# Nanobody variants against PTS lactose/cellobiose transporter subunit IIA

The target was subunit IIA of a PTS lactose/cellobiose transporter from Bacillota.

Target sequence: MSEKVVQSAMAIILHAGDARVACKEALDAIAESDFVRAEEKLKEAQGKITEAHKVQTDAIQGETRGEESEYSLLFAHAQDTLMTIYSEINIAKQMFKIMKAFNARLAALEK

Starting nanobody, numbered sequentially: QVQLQESGGGVVGPGGSLRLACAFSGRTSSIWEKAWFRQTPGEERDFVAAIHSIIGLTSYGDFVEGRFTITRDNAKNTVNLQMNFLKPEDTADYYCAAWDRSSGKVAFNYWGQGTQVTVSS

The two are predicted to dock like this:
């Protein structure tokens, strides 16, 4: 089993996990109507998940250059983790848009 | 089992645009990553852009600097590369590539034959 593939899988999981933490902080901020902080945390989450995908692409690209590589269950898990957390981020982005619009309408009604 | 055919290459002046397409045929259900690479003679292939076949997440090589956009059209089974603000340095053969997860390898294992892009000053 290639140690580079294992290291890549661990890095993907790490970056995706960091993205998930930022995404949860964004959702907490949305719940508090702190849309400035929510947007900041969504941008942070997006940056981290993009880093995770870059690691995946580099791993596939690097092994193509003549190094032997083997598929591993850990790499499969890393890809599933990446996809799952990316989906959570996209849902959080939609929640941000919806809640921001509703909060503005509610504020207008309360005046 | 999977065939890749590039199209859209050609000659353009500096600052111009081109749109490359990569048509996939065959059994593509296990293709999880699709990419574009480029190569000039005597040099190694450079990574240009990649798109995840399922979720559509993208990444780009550093030299792209926001000038290129990779997209997919699942209905036409194609992956496209929109190249804007082309420079003479972008002159190369452009290859599409795919990673077949079922191959048991972590490597791009399907490649097209390439399409030439020439940016003349």
């Amino acid at each position: 089993m290639s140690e580079k593939v294992v290291q890549s899988a661990m890095a993907i999981i790490l970056h995706a996990g960091d993205a998930r933490v930022a995404c949860k902080e964004a959702l907490d901020a949305i719940a508090e109507s702190d849309f400035v902080r929510a947007e900041e945390k969504l941008k942070e989450a997006q940056g981290k998940i993009t880093e995770a995908h870059k690691v995946q692409t580099d791993a596939i690209q690097g092994e193509t250059r003549g190094e032997e590589s083997e598929y591993s269950l850990l790499f499969a898990h890393a890809q599933d983790t990446l996809m799952t957390i990316y989906s959570e981020i996209n849902i959080a982005k939609q929640m941000f848009k919806i809640m921001k619009a509703f909060n503005a309408r509610l504020a207008a009604l309360e005046k | 089992q999977v065939q890749l055919q590039e199209s859209g290459g050609g000659v353009v002046g500096p600052g111009g645009s081109l749109r490359l397409a990569c048509a996939f045929s065959g059994r593509t259900s296990s293709i999880w990553e699709k990419a574009w690479f480029r190569q000039t003679p005597g040099e190694e292939r450079d990574f240009v852009a990649a798109i995840h076949s399922i979720i559509g997440l993208t990444s780009y090589g550093d030299f792209v600097e926001g000038r290129f956009t990779i997209t997919r059209d699942n209905a036409k089974n194609t992956v496209n590369l929109q190249m804007n603000f082309l420079k003479p340095e972008d002159t190369a053969d452009y290859y599409c590539a795919a990673w077949d997860r079922s191959s048991g390898k972590v490597a791009f294992n399907y490649w097209g034959q390439g399409t030439q892009v020439t940016v003349s000053s």

All structures and changes in binding were computed from modelled interfaces, and none was measured.

## The polar centre and its CDR3 border

The first variant, Ser59Asn/Trp99Tyr, changed a CDR2 serine hydrogen-bonded to target Thr57 and a CDR3 tryptophan lying against target Ile60, Tyr71, Phe75 and Gln79. It was predicted to stabilize the complex and became the current lead. Asn59 bonded to both His53 and Thr57 and touched Lys54, while Tyr99 kept Ile60 and bonded to Gln79. The added hydrogen bonds may have outweighed the lost aromatic packing, although neither mutation was tested alone.

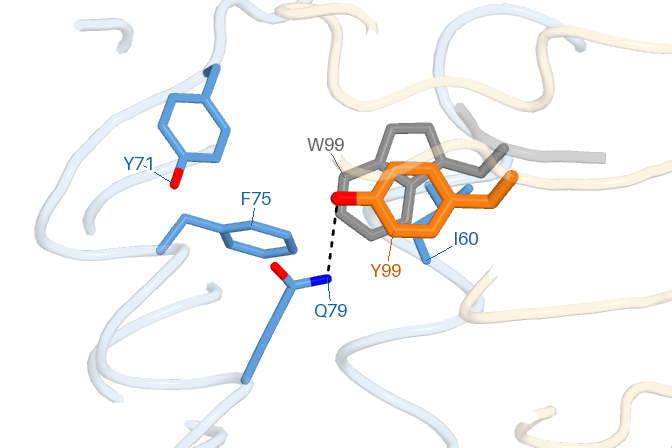
Trp99Tyr beside target Ile60, Tyr71, Phe75 and Gln79, with the old side chain gray, the new one orange and target residues blue. Here and below, any dashes link polar atoms that lie close in one sampled model; a bond that most other predictions lack is treated as absent in the text.

Glu33Pro/Ala50Ser replaced a CDR1 glutamate that bonded to target His53 and Thr57 and touched Ile60, along with a CDR2 alanine resting on Thr57. A much weaker binder was expected, and no reliable complex emerged. Proline cannot reproduce the carboxylate's hydrogen bonds and may also have distorted the backbone.

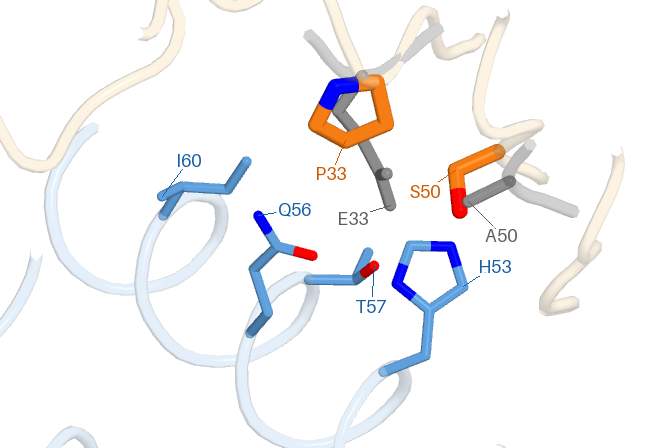
Glu33Pro/Ala50Ser with target His53, Gln56, Thr57 and Ile60.

Glu33Thr/Val106His altered the same glutamate and a CDR3 valine that contacted target Ala59, Ile60 and Phe75. The pair was predicted to destabilize the complex. His106 gained hydrogen bonds to Ser69 and Ser72 but left Ile60, which Thr33 only grazed. Threonine was probably too short to reach the glutamate's polar partners.

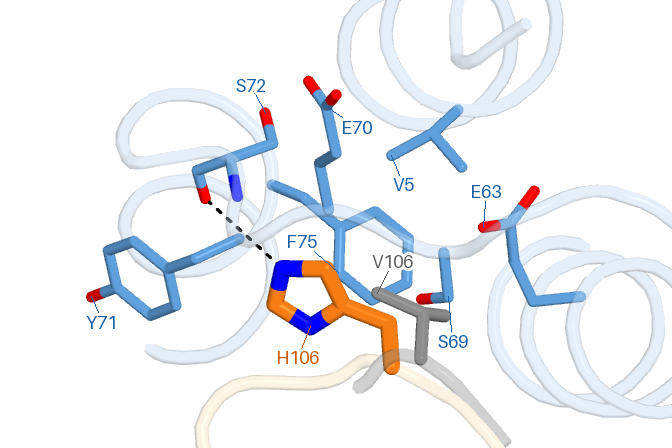
Val106His with target Ser69, Tyr71, Ser72 and Phe75.

In Glu33Thr/Arg101Lys, the threonine accompanied a change to the CDR3 arginine that touched target Ala76 and formed a salt bridge with Asp80. The predicted destabilization was large, and the nanobody could not be placed with confidence. Lysine keeps the charge but offers fewer hydrogen-bonding options, which may have compounded the loss of Glu33.

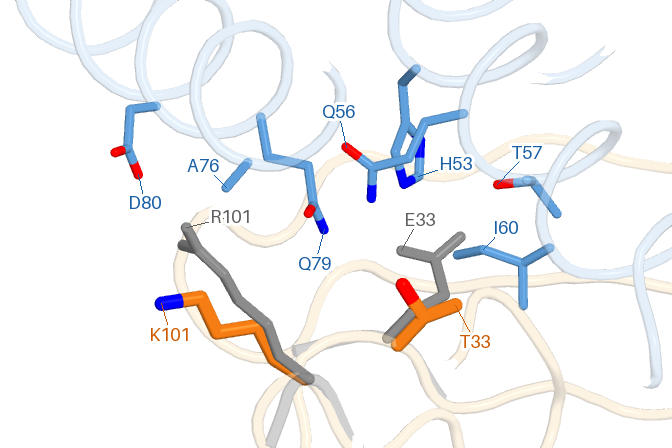
Glu33Thr/Arg101Lys with target His53, Thr57, Ala76 and Asp80.

Arg101Leu/Lys105Phe removed that arginine and a CDR3 lysine that just brushed target Ser69. This variant was expected to be a weaker binder. Leu101 lay against Ala76 and Gln79, and Phe105 against Glu70 and Tyr71, but the new packing apparently did not make up for the Asp80 salt bridge.

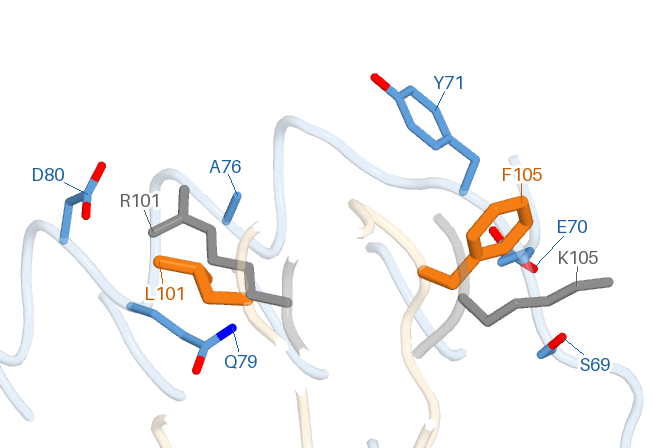
Arg101Leu/Lys105Phe with target Glu70, Tyr71, Ala76, Gln79 and Asp80.

## The Met83–Tyr86 patch and the Ile60 surface

Leu57Pro changed a CDR2 leucine that spanned target Ile49, His53 and Tyr86. The model predicted a less stable complex. Pro57 touched Thr50 and His53 but lost Ile49 and Tyr86, suggesting that leucine's reach was needed to cover this hydrophobic surface.

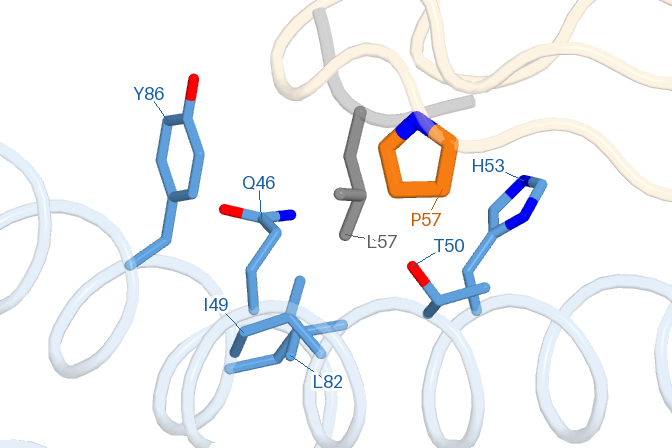
Leu57Pro with target Ile49, Thr50, His53 and Tyr86.

Glu33Phe/Tyr99Trp replaced the binder residues bonded to target His53 and Thr57 and to Gln79, respectively. It was predicted to destabilize the complex severely, leaving no credible binding mode. The starting design had accommodated Trp99, so a bulky nonpolar ring at position 33 was the likelier cause.

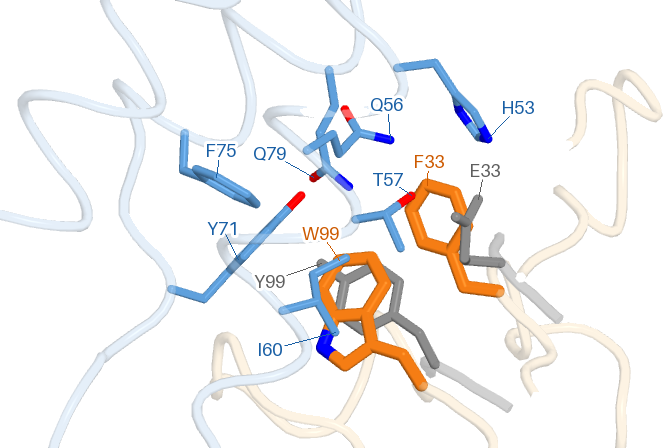
Glu33Phe/Tyr99Trp with target His53, Thr57, Ile60 and Gln79.

Ile55Trp enlarged a CDR2 side chain that sat on target Met83 and Tyr86. The result was expected to be a far weaker binder. Trp55 contacted Tyr86 and Ser87 but no longer Met83, and binder Glu33 lost contact with target Ile60. The rigid indole was probably too large to settle against the methionine.

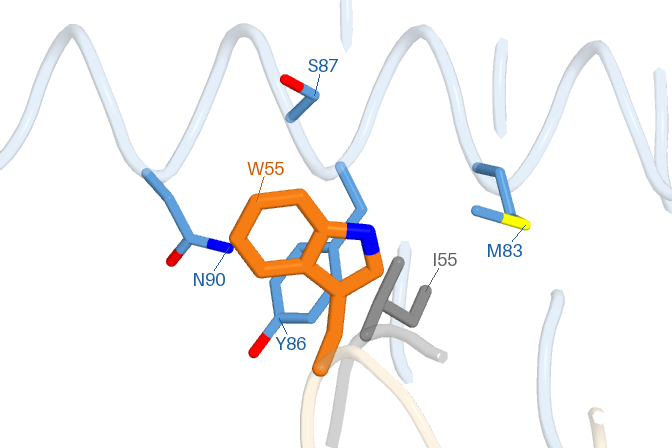
Ile55Trp with target Met83, Tyr86 and Ser87.

Phe108Tyr added a hydroxyl to the CDR3 ring resting on target Ile60 and Gln61. Predicted stability was essentially unchanged, and the current lead was retained. Tyr108 made the same contacts, and its hydroxyl found no partner on the target.

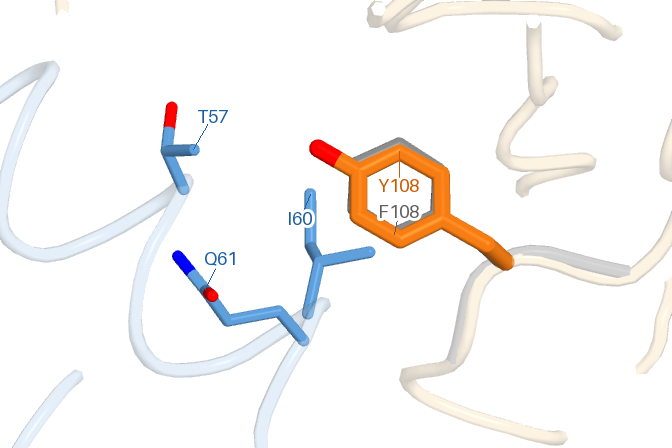
Phe108Tyr with target Thr57, Ile60 and Gln61.

Gly104Ala/Ala107Pro modified two CDR3 residues, a glycine at the fringe of target Glu70 and Tyr71 and an alanine against Glu63. Strong destabilization was predicted, with no dependable model of the complex. Both mutations restrict the backbone, and proline in particular may have disrupted the loop's shape.

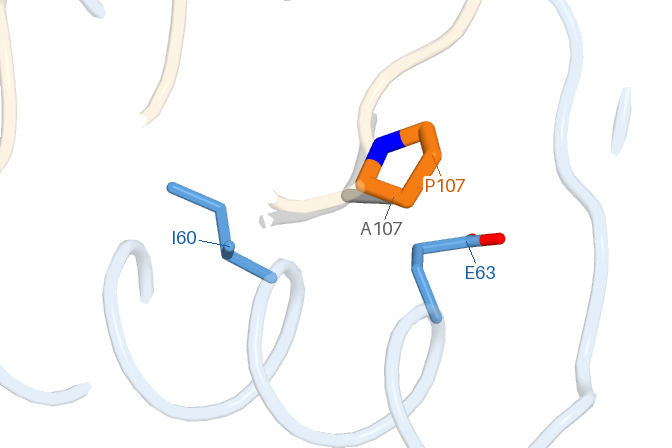
Ala107Pro with target Ile60 and Glu63.

Thr58Val changed a CDR2 residue with only marginal contact to target Thr50 and His53. It was expected to bind about as well as the current lead and was not kept. Val58 stayed equally peripheral, and a new hydrogen bond from binder Arg101 to target Tyr71 brought no evident benefit.

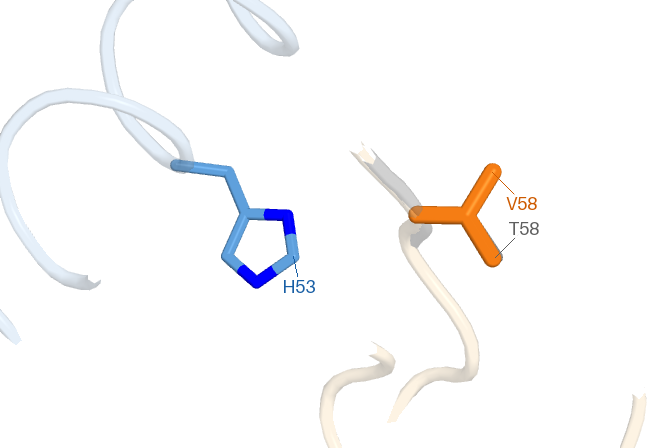
Thr58Val with target His53.

Glu33Ser/Ile55Val shortened both the glutamate bonded to target His53 and Thr57 and the isoleucine on Met83 and Tyr86. A weaker binder was expected. Val55 kept both partners, whereas Ser33 merely skimmed Ile60, again pointing to the missing glutamate hydrogen bonds.

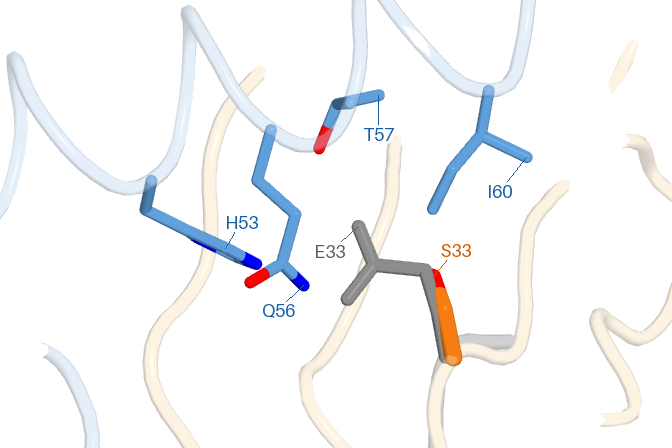
Glu33Ser with target His53, Gln56, Thr57 and Ile60.

## CDR3 along the Ser69–Phe75 segment

Gly104Lys/Phe108Leu replaced the glycine near target Glu70 and Tyr71 and the phenylalanine on Ile60 and Gln61. The pair was predicted to leave stability about the same and was not adopted. Lys104 lay against Tyr71 and Leu108 kept the ring's partners, with main-chain hydrogen bonds to Tyr71 and Ile60, respectively. Neither the glycine nor the aromatic ring therefore appeared essential.

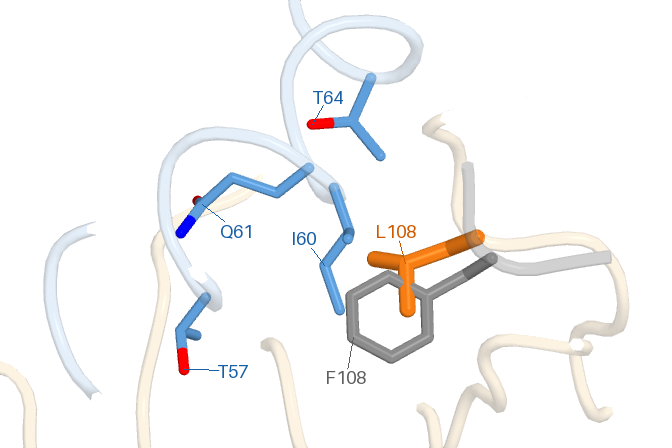
Phe108Leu with target Thr57, Ile60, Gln61 and Thr64.

Gly104Met/Val106Ser changed that glycine and the valine contacting target Ala59, Ile60 and Phe75. It was predicted to destabilize the complex. Met104 reached Tyr71 and Ala76 and formed a backbone bond with Ser72, but Ser106 retained only Phe75. A small polar residue probably filled this hydrophobic site poorly.

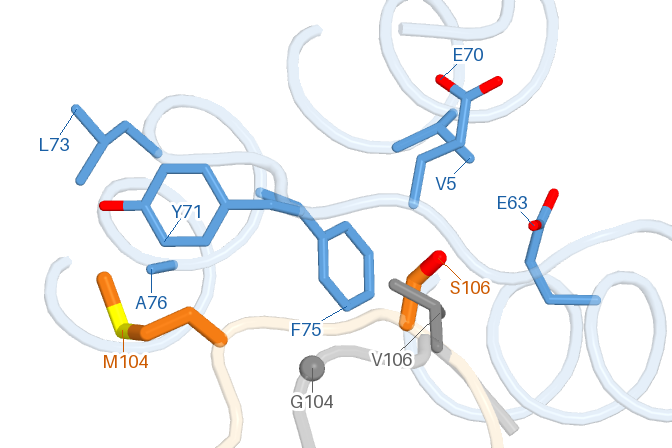
Gly104Met/Val106Ser with target Val5, Tyr71, Phe75 and Ala76.

His52Asn/Val106Ile altered the same valine and a CDR2 histidine lying on target Met83. This variant was expected to be a stronger binder and became the current lead. Ile106 contacted Val5, Ile60, Ser69, Glu70 and Phe75 and made a backbone bond with Ser69, while Asn52 only grazed His53. Binder Trp32 and Glu33 also gained hydrogen bonds to target Gln56. Fuller packing at position 106 was a plausible explanation, although the two mutations were not separated.

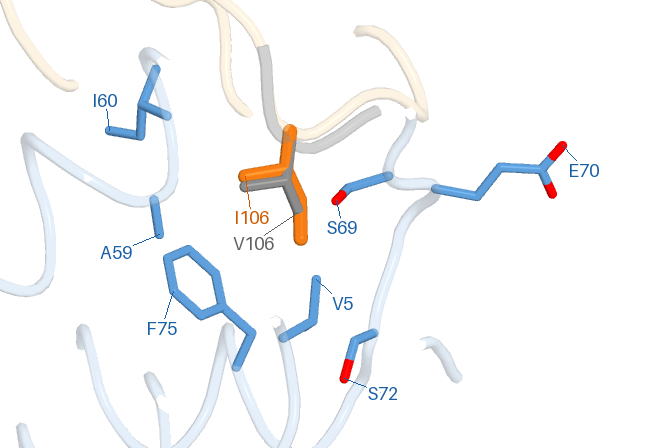
Val106Ile with target Val5, Ile60, Ser69, Glu70 and Phe75.

## CDR2 and CDR3 across the helical face

Asn59Ser/Ala107Gly trimmed the asparagine bonded to target His53 and Thr57 and the alanine against Glu63. The complex was predicted to lose stability. Ser59 kept only its Lys54 contact, Gly107 made just glancing contacts, and binder Glu33 lost its bond to target Gln56. A thinner polar network, a more flexible CDR3, or both could have been responsible.

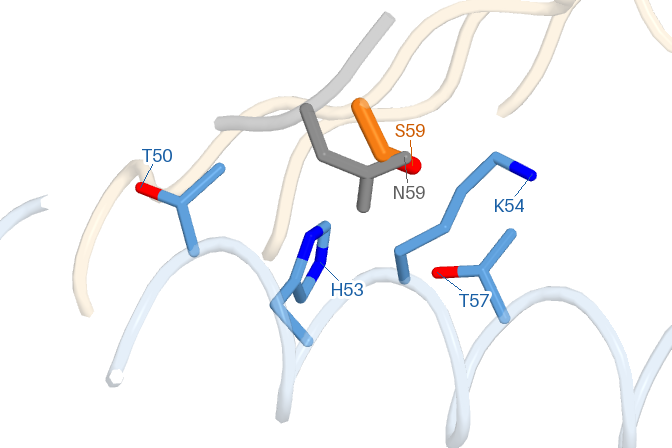
Asn59Ser with target His53, Lys54 and Thr57.

Thr58Val, at the margin of target Thr50 and His53, was then applied to the current lead. Again no appreciable change in stability was predicted, and threonine was retained. The valine remained peripheral, consistent with a position that contributed little.

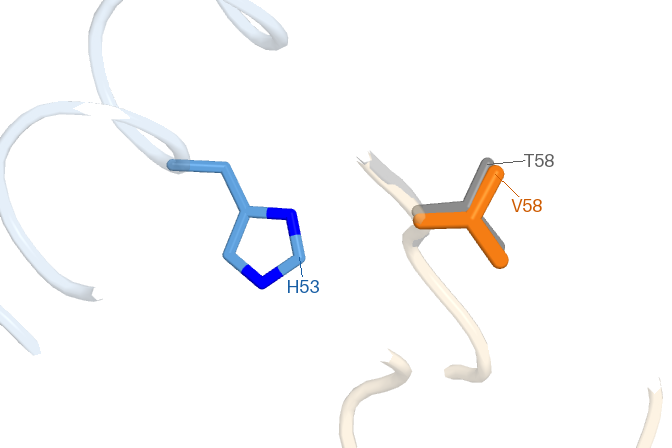
Thr58Val with target His53.

Ile55Leu moved the branch point of the side chain resting on target Met83 and Tyr86. It was predicted to stabilize the complex and became the current lead. Leu55 kept both contacts and added Ser87. Binder Asn52 and Leu57 now touched target Met83, although binder Ile54 no longer did and Leu57 left target Leu82. Leucine seemed to extend the packing without the bulk of tryptophan.

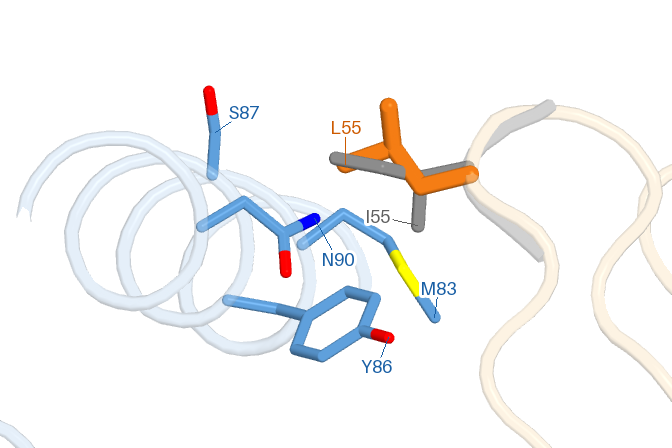
Ile55Leu with target Met83, Tyr86 and Ser87.

Tyr99Leu/Lys105Arg changed the tyrosine that touched target Ile60 and bonded to Gln79, and the lysine that by then formed a salt bridge with Glu70. A much weaker binder was expected, and its placement on the target was uncertain. Arginine preserved the charge, so losing the ring and hydroxyl at position 99 was the more likely cause.

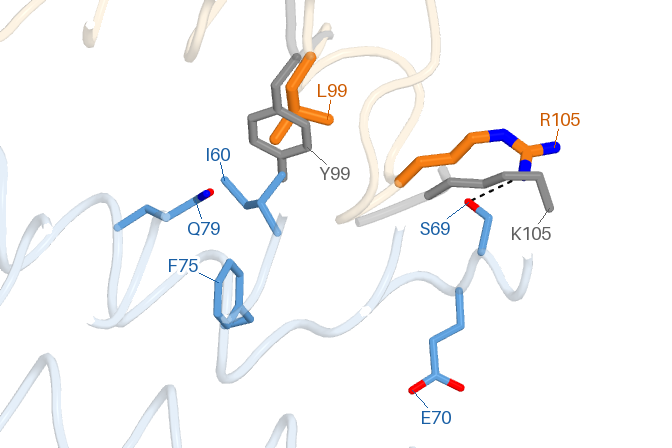
Tyr99Leu/Lys105Arg with target Ile60, Glu70 and Gln79.

## The resulting interface

The best design carried His52Asn/Ile55Leu/Ser59Asn/Trp99Tyr/Val106Ile. Its interface was modelled with confidence, and it was expected to be a much stronger binder than the starting nanobody.

Final sequence: QVQLQESGGGVVGPGGSLRLACAFSGRTSSIWEKAWFRQTPGEERDFVAAINSILGLTNYGDFVEGRFTITRDNAKNTVNLQMNFLKPEDTADYYCAAYDRSSGKIAFNYWGQGTQVTVSS

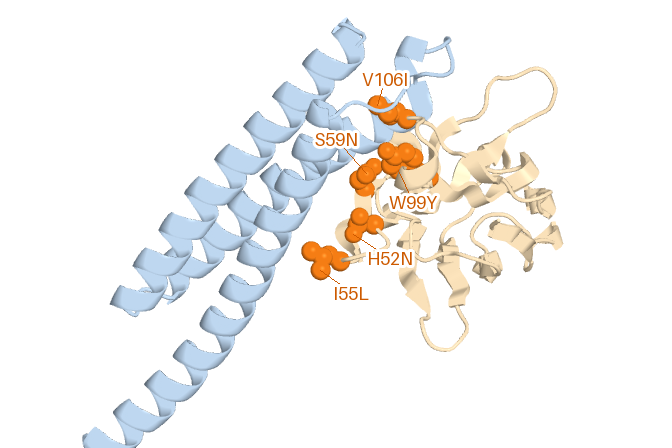
The whole final complex, with the target pale blue, the binder pale orange and side chains that differ from the start as orange spheres.

The predictions favored a polar centre flanked by closely fitted hydrophobic side chains. Target His53, Gln56 and Thr57 were best served by hydrogen-bonding residues with enough reach, namely binder Glu33 and Asn59, supported by Trp32. Every variant that replaced Glu33 was predicted to be weaker, though each also carried a second mutation.

On one flank, target Met83 and Tyr86 favored leucines at binder positions 55 and 57. On the other, target Val5, Ile60 and Phe75 suited a branched aliphatic residue such as binder Ile106, with Phe108 covering Ile60 and Gln61. An aromatic residue at binder position 99, preferably a tyrosine bonding to target Gln79, was also favored, as was Arg101 opposite target Asp80.

Binder positions 58, 104 and 108 tolerated some variation without predicted gain. The predictions argued against tryptophan at 55 and proline at 57 and, less directly, against polar residues at 106, leucine at 99 or 101, and proline or glycine at 107.